Student: The target is a STAS domain-containing protein from Streptomyces, possibly just one domain of it: MSVEAEVTVTVVDDVRIVRVAGDYDAEGAETLAHALALPAETGTSGTVVDLAKVTFADSSFLHTLLAAQYRHQTSGIPLVLAEVTPVLQRLLELTDVARAFTVAQTVPTATETVHARKSSTRRQ

The starting design is a 64-residue minibinder: SFSSKENAMALNVLRQIREMLEEELKTASGEEREGIQERLMKLRRFYAIVEVEYEEAVEEEARQ

Folding the sequences together gives this model.
Amino acid sequence: MSVEAEVTVTVVDDVRIVRVAGDYDAEGAETLAHALALPAETGTSGTVVDLAKVTFADSSFLHTLLAAQYRHQTSGIPLVLAEVTPVLQRLLELTDVARAFTVAQTVPTATETVHARKSSTRRQ
Amino acid sequence: SFSSKENAMALNVLRQIREMLEEELKTASGEEREGIQERLMKLRRFYAIVEVEYEEAVEEEARQ
Repeated sequence: MSVEAEVTVTVVDDVRIVRVAGDYDAEGAETLAHALALPAETGTSGTVVDLAKVTFADSSFLHTLLAAQYRHQTSGIPLVLAEVTPVLQRLLELTDVARAFTVAQTVPTATETVHARKSSTRRQ
Repeated sequence: SFSSKENAMALNVLRQIREMLEEELKTASGEEREGIQERLMKLRRFYAIVEVEYEEAVEEEARQ
């Protein structure tokens, strides 16, 4: 379906949950990039990207996620992908970018992962 | 197994990345050039595999 990429942001336990729905092309990728920007207004412990509802993606979507991961990593702020569908997991593997991301099965598990990583990865 | 629509999406993404890398190759040199060429070889192999899977999915769906 449709042209409408939808991005919603909620906060749980000081973690920004960015839910991504719909078809992602260049326009949708820009909307997502803004939602993933740092510094966050709220949810400053880290970011979870909820991918359960993504129905189409192109290379601009992947580049947006990679740029966000790079920005998070260099800022010492965790980013975790949640609810990665088999289709999207395949895309990450075929394009050789899967290793760039931390993945959790569910949003709650991803949130726990953000908290676990927030304090431990900055030292080295 | 993946549907024909899902395979078509993968082919499109692989093509887009290949085109980007081919453009980067025009100005790359040394180890950067070798790295891009290795990625391109992997992408071309994956593209061929997904192409077969796409064709198989189309045939399977036509029987339903």

Where does it sit?

Tutor: Its first two helices face target residues F56 to S59 and the largely helical stretch from P86 to V97. All structures and outcomes here are computed, so every change in binding is a prediction, not a measurement.

Student: Is A10S/I17M, in the binder's first helix, tolerated without loss of affinity?

Tutor: No, predicted affinity drops. A10 grazed the target's R90, L91 and L94, and I17 rested on T95. The binder now sits differently: S10 hydrogen-bonds to target H63 and the A67 backbone, while M17 lies against V97, R99 and A100. Either replacement could cause the shift, and the starting design remains the baseline.

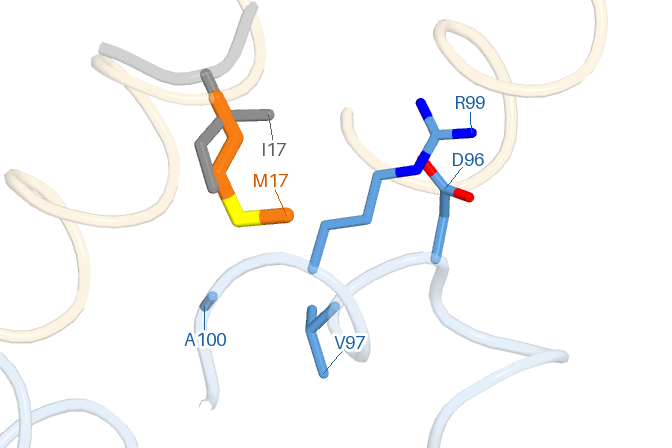
I17M near target V97, R99 and A100, with the old binder overlaid on the new pose, the old side chain gray, the new orange and the target blue. These views use one predicted model apiece and draw its polar contacts as dashes; only those that persist from model to model count as bonds in the text.

Student: Would K42F/F46L, in the second helix, hurt the binder's grip?

Tutor: Yes, predicted binding is far weaker, with no reliable placement on the target. K42 formed a salt bridge with target D96, and F46 leaned on L94. Phenylalanine cannot pair with a charge, but the two replacements' effects can't be separated.

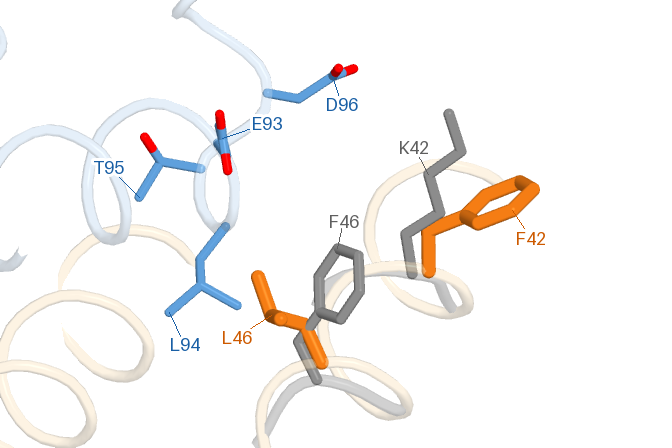
K42F/F46L overlaid on the baseline pose, near target L94 and D96.

Student: Does Q16L weaken the interaction?

Tutor: Yes, severely in the prediction, which finds no dependable pose. The binder's Q16 hydrogen-bonded to both the side chain and backbone of target S59. Leucine's side chain can do neither, which probably explains the loss.

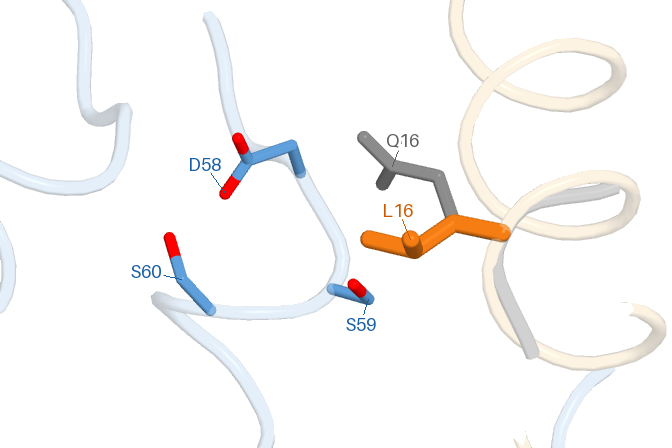
Q16L overlaid on the baseline pose, near target D58 and S59.

Student: Is N12T tolerated?

Tutor: No, predicted affinity falls sharply and the pose becomes uncertain. N12 only brushed the target's F56 and D58, so contacts don't explain this. Threonine branches close to the backbone and might sit poorly in the first helix.

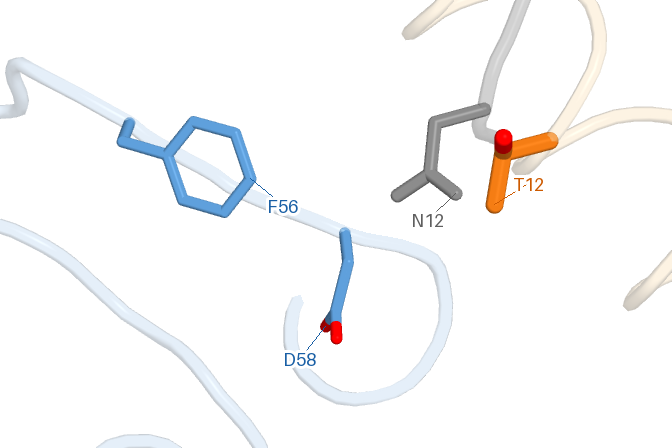
N12T near target F56 and D58.

Student: Would A10G/E53D hurt the grip?

Tutor: Yes, it is expected to be much weaker, with no settled pose. Glycine removes A10's light contact with target R90, L91 and L94 and tends to loosen helices. Aspartate keeps E53's charge but may be too short for its salt bridge to R90. Either could be responsible.

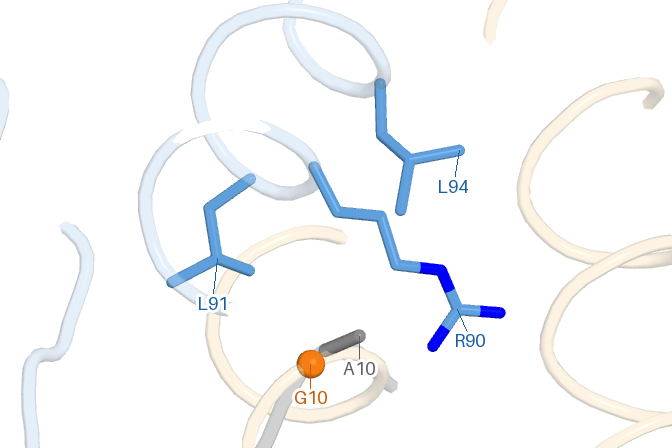
A10G overlaid on the baseline pose, near target R90, L91 and L94.

Student: Does N7Q/Q16H weaken the interaction?

Tutor: Yes, greatly, as modelled, and the binder's position is unresolved. N7 hydrogen-bonded to target R90, and Q16 to S59. Both replacements are polar, but hydrogen bonds depend on reach and angle, so either may miss its partner.

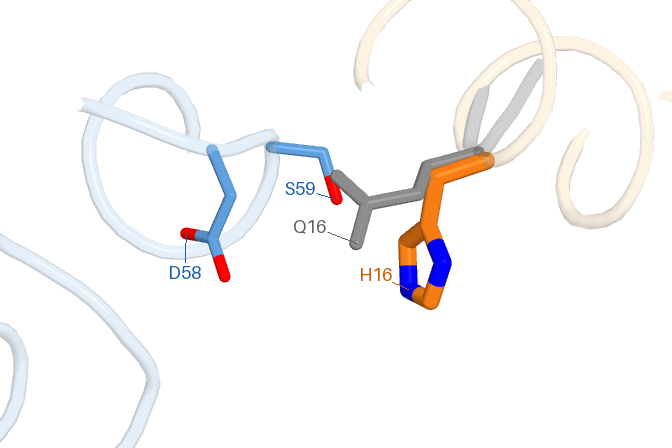
Q16H overlaid on the baseline pose, near target D58 and S59.

Student: Is K5R/R44K tolerated?

Tutor: Yes, and predicted affinity even improves. K5 skimmed the target's M1, and R5 skims D23 and T55 instead. Position 44, in the second helix, has no consistent target contact either way. Such faint contacts don't explain the gain, but this mutant becomes the baseline.

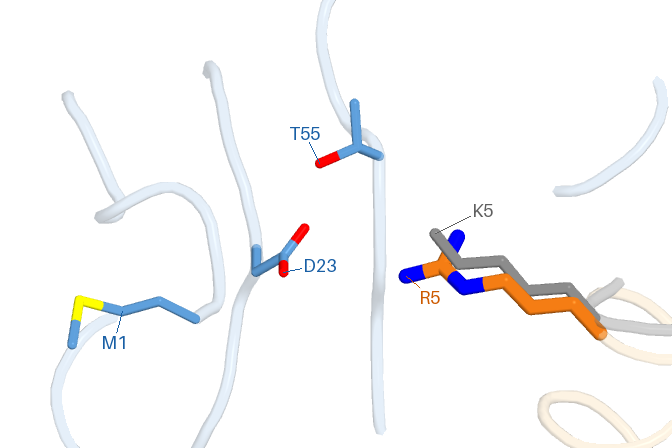
K5R near target M1, D23 and T55.

Student: Would M9I/K42N hurt the grip?

Tutor: Yes, computed binding is far weaker, without a trustworthy pose. M9 nestled among target F56, A57, V87 and L91, where stiffer isoleucine may fit differently. Asparagine also removes the charge that K42 offered D96. Neither can be singled out.

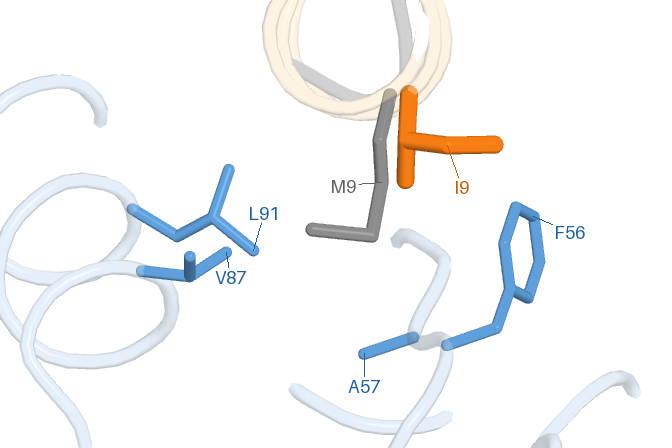
M9I overlaid on the baseline pose, near target F56, A57, V87 and L91.

Student: Does E53K weaken the interaction?

Tutor: Yes, drastically in the prediction, leaving no clear docking position. E53, on the second helix, paired with target R90. Lysine presumably turns that attraction into repulsion.

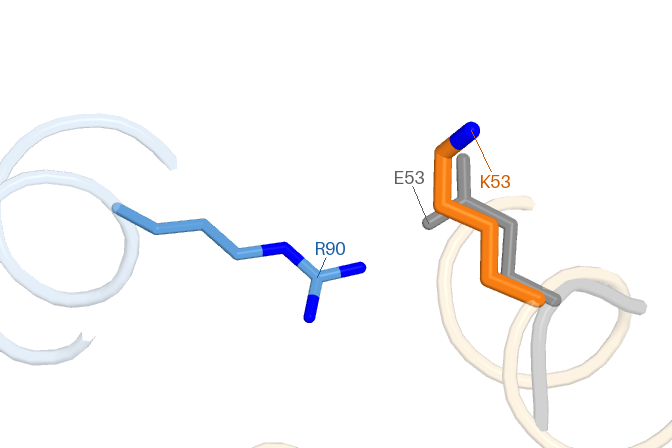
E53K overlaid on the baseline pose, near target R90.

Student: Is A10M/R18I tolerated?

Tutor: Yes, and affinity is predicted to rise. Where alanine hardly reached the target, M10 presses against V87, R90 and L91. The binder's V13 also gains contact with S59, although N7 loses its hydrogen bond to R90 and V50 leaves R90 and L94. Position 18 makes no lasting target contact before or after. Methionine plausibly fills a hydrophobic gap, though R18I may contribute. Both join the baseline.

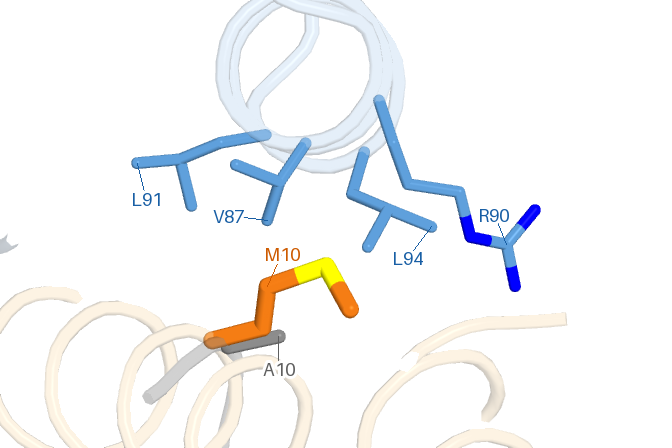
A10M near target V87, R90, L91 and L94.

Student: Would M9A/K42E hurt the grip?

Tutor: Yes, modelled binding is much weaker and no pose is convincing. Alanine offers little to cover target F56, A57 and V87, where M9 lay. K42 is only just in contact with D96 in this baseline, but glutamate would bring a like charge near it. Both could matter.

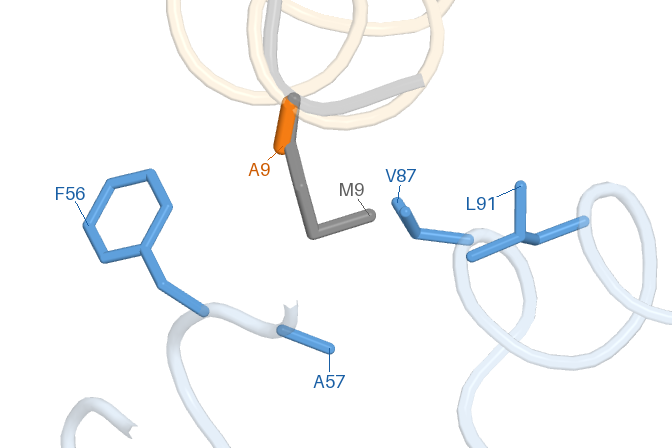
M9A near target F56, A57, V87 and L91.

Student: Does F2W/V13P weaken the interaction?

Tutor: Yes, heavily as predicted, and the pose is in doubt. F2, in the binder's opening loop, lay on target P86, V87 and R90, and V13 on D58, S59 and L91. Proline in mid-helix is the likelier culprit because it disrupts backbone hydrogen bonding, but tryptophan's bulk isn't ruled out.

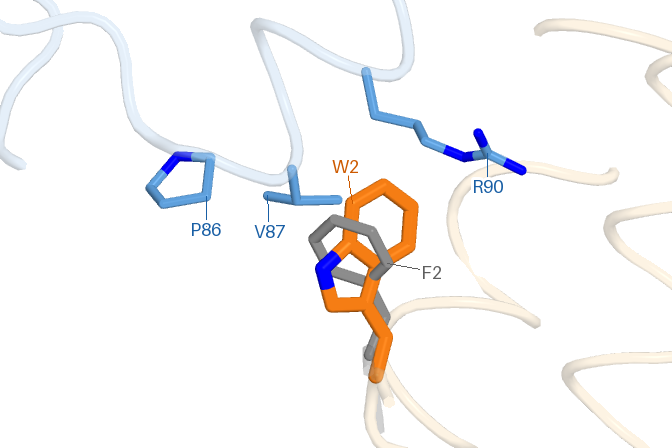
F2W overlaid on the baseline pose, near target P86, V87 and R90.

Student: Is Q16R/L43V tolerated?

Tutor: No, much of the predicted affinity is lost. R16 still touches target S59 but lacks glutamine's hydrogen bonds, and V43 gives up L43's slight contact with L94 and T95. The binder's M9 and M10 slip off V87, while M10 and V50 pick up L94. The missing hydrogen bonds fit the other position 16 mutants, though L43V may add to the loss.

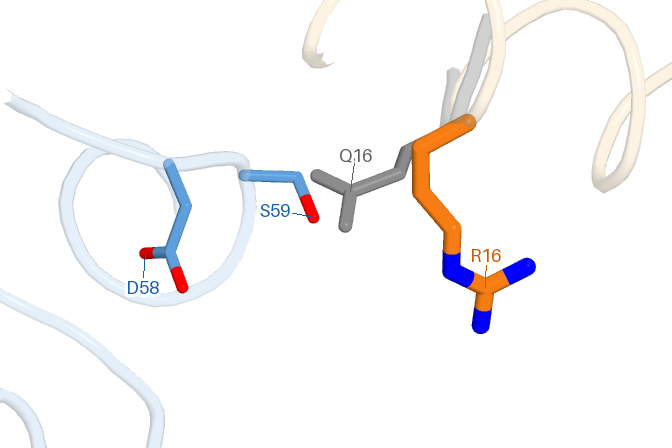
Q16R near target D58 and S59.

Student: Would F46N hurt the grip?

Tutor: No, it is predicted to improve it. Like phenylalanine, N46 lies against target L94, but it also hydrogen-bonds to that residue's backbone. The binder's M10 and V50 gain contact with L94, and L43 with T95, while M9 loses V87. A small polar side chain seems to satisfy the backbone while letting its neighbors close in. This is the new baseline.

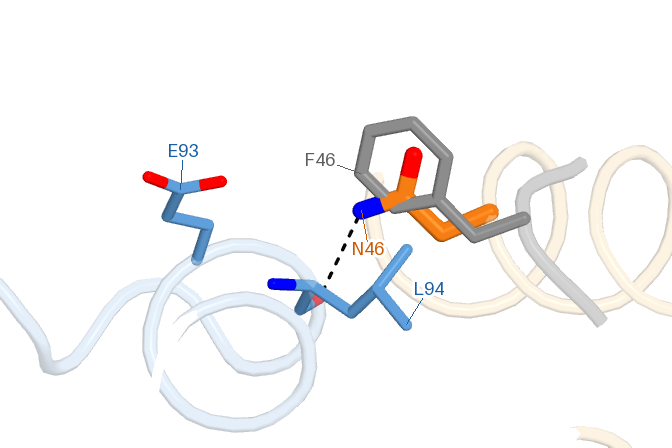
F46N near target E93 and L94.

Student: Does R39Y/K42S weaken the interaction?

Tutor: No, the modelled interaction is essentially unaffected. Y39, on the second helix, keeps arginine's hydrogen bond to the target's T95 backbone and adds packing on T95. S42 gives up the salt bridge to D96, so either that bridge is dispensable here or tyrosine compensates. The baseline stays.

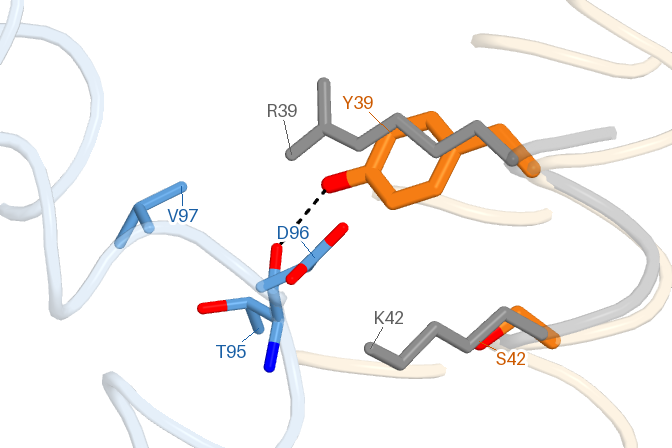
R39Y/K42S near target T95, D96 and V97.

Student: Is L14M tolerated?

Tutor: Yes, with predicted affinity about unchanged. Leucine and methionine both rest on target L94, so either hydrophobic side chain apparently serves. The baseline keeps leucine.

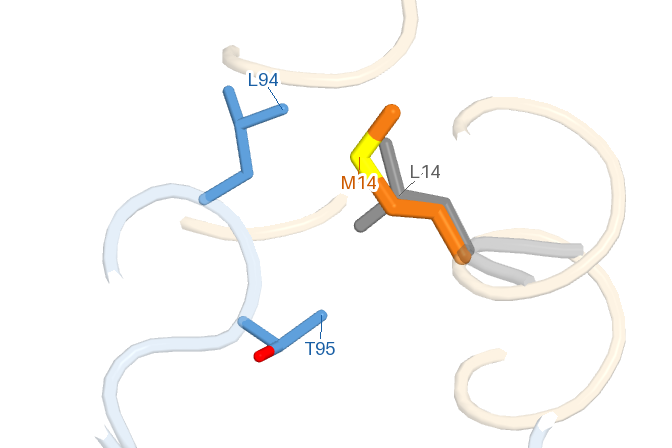
L14M near target L94 and T95.

Student: Would F2Y/M9V hurt the grip?

Tutor: No, predicted binding holds steady. Y2 covers target P86, V87 and R90 as phenylalanine did. V9 retains M9's contact with F56 and adds A57. Elsewhere, the binder's N12 hydrogen-bonds to the A57 backbone, Q16 meets D58 and M20 meets H63, with no net gain. Methionine is thus not essential at position 9 in this setting, and the baseline stands.

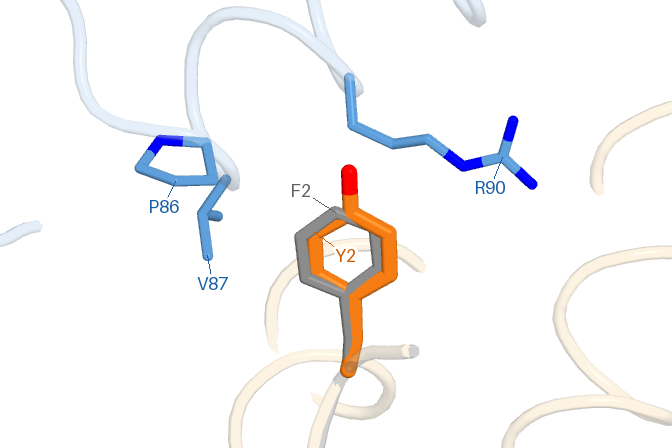
F2Y near target P86, V87 and R90.

Student: Which design is best overall?

Tutor: The one carrying K5R/A10M/R18I/R44K/F46N, predicted to bind far better than the start and with a confidently modelled interface: SFSSRENAMMLNVLRQIIEMLEEELKTASGEEREGIQERLMKLKRNYAIVEVEYEEAVEEEARQ

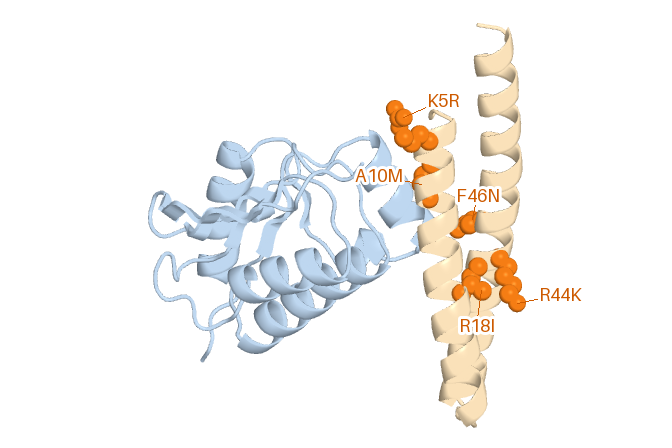
The final complex, with the target pale blue, the binder pale orange and side chains differing from the start as orange spheres.

Student: So what does this target want from a binder?

Tutor: The predictions favor hydrophobic cover for the target's V87, L91 and L94, with binder M10 at the center, V13 and V50 alongside, and leucine or methionine at 14. Phenylalanine or tyrosine at binder position 2 covers P86, methionine or valine at 9 meets F56, and I17 and L43 rest on T95.

Around that patch, they favor well-matched polar partners: Q16 for target S59, E53 for R90, N46 for the L94 backbone, and arginine or tyrosine at 39 for the T95 backbone. K42's bridge to D96 can go, at least alongside Y39.

They disfavor replacing Q16, a positive charge at 53 and threonine at 12. Glycine or proline in the first helix and a negative charge facing D96 also look risky, though those appear only in paired replacements.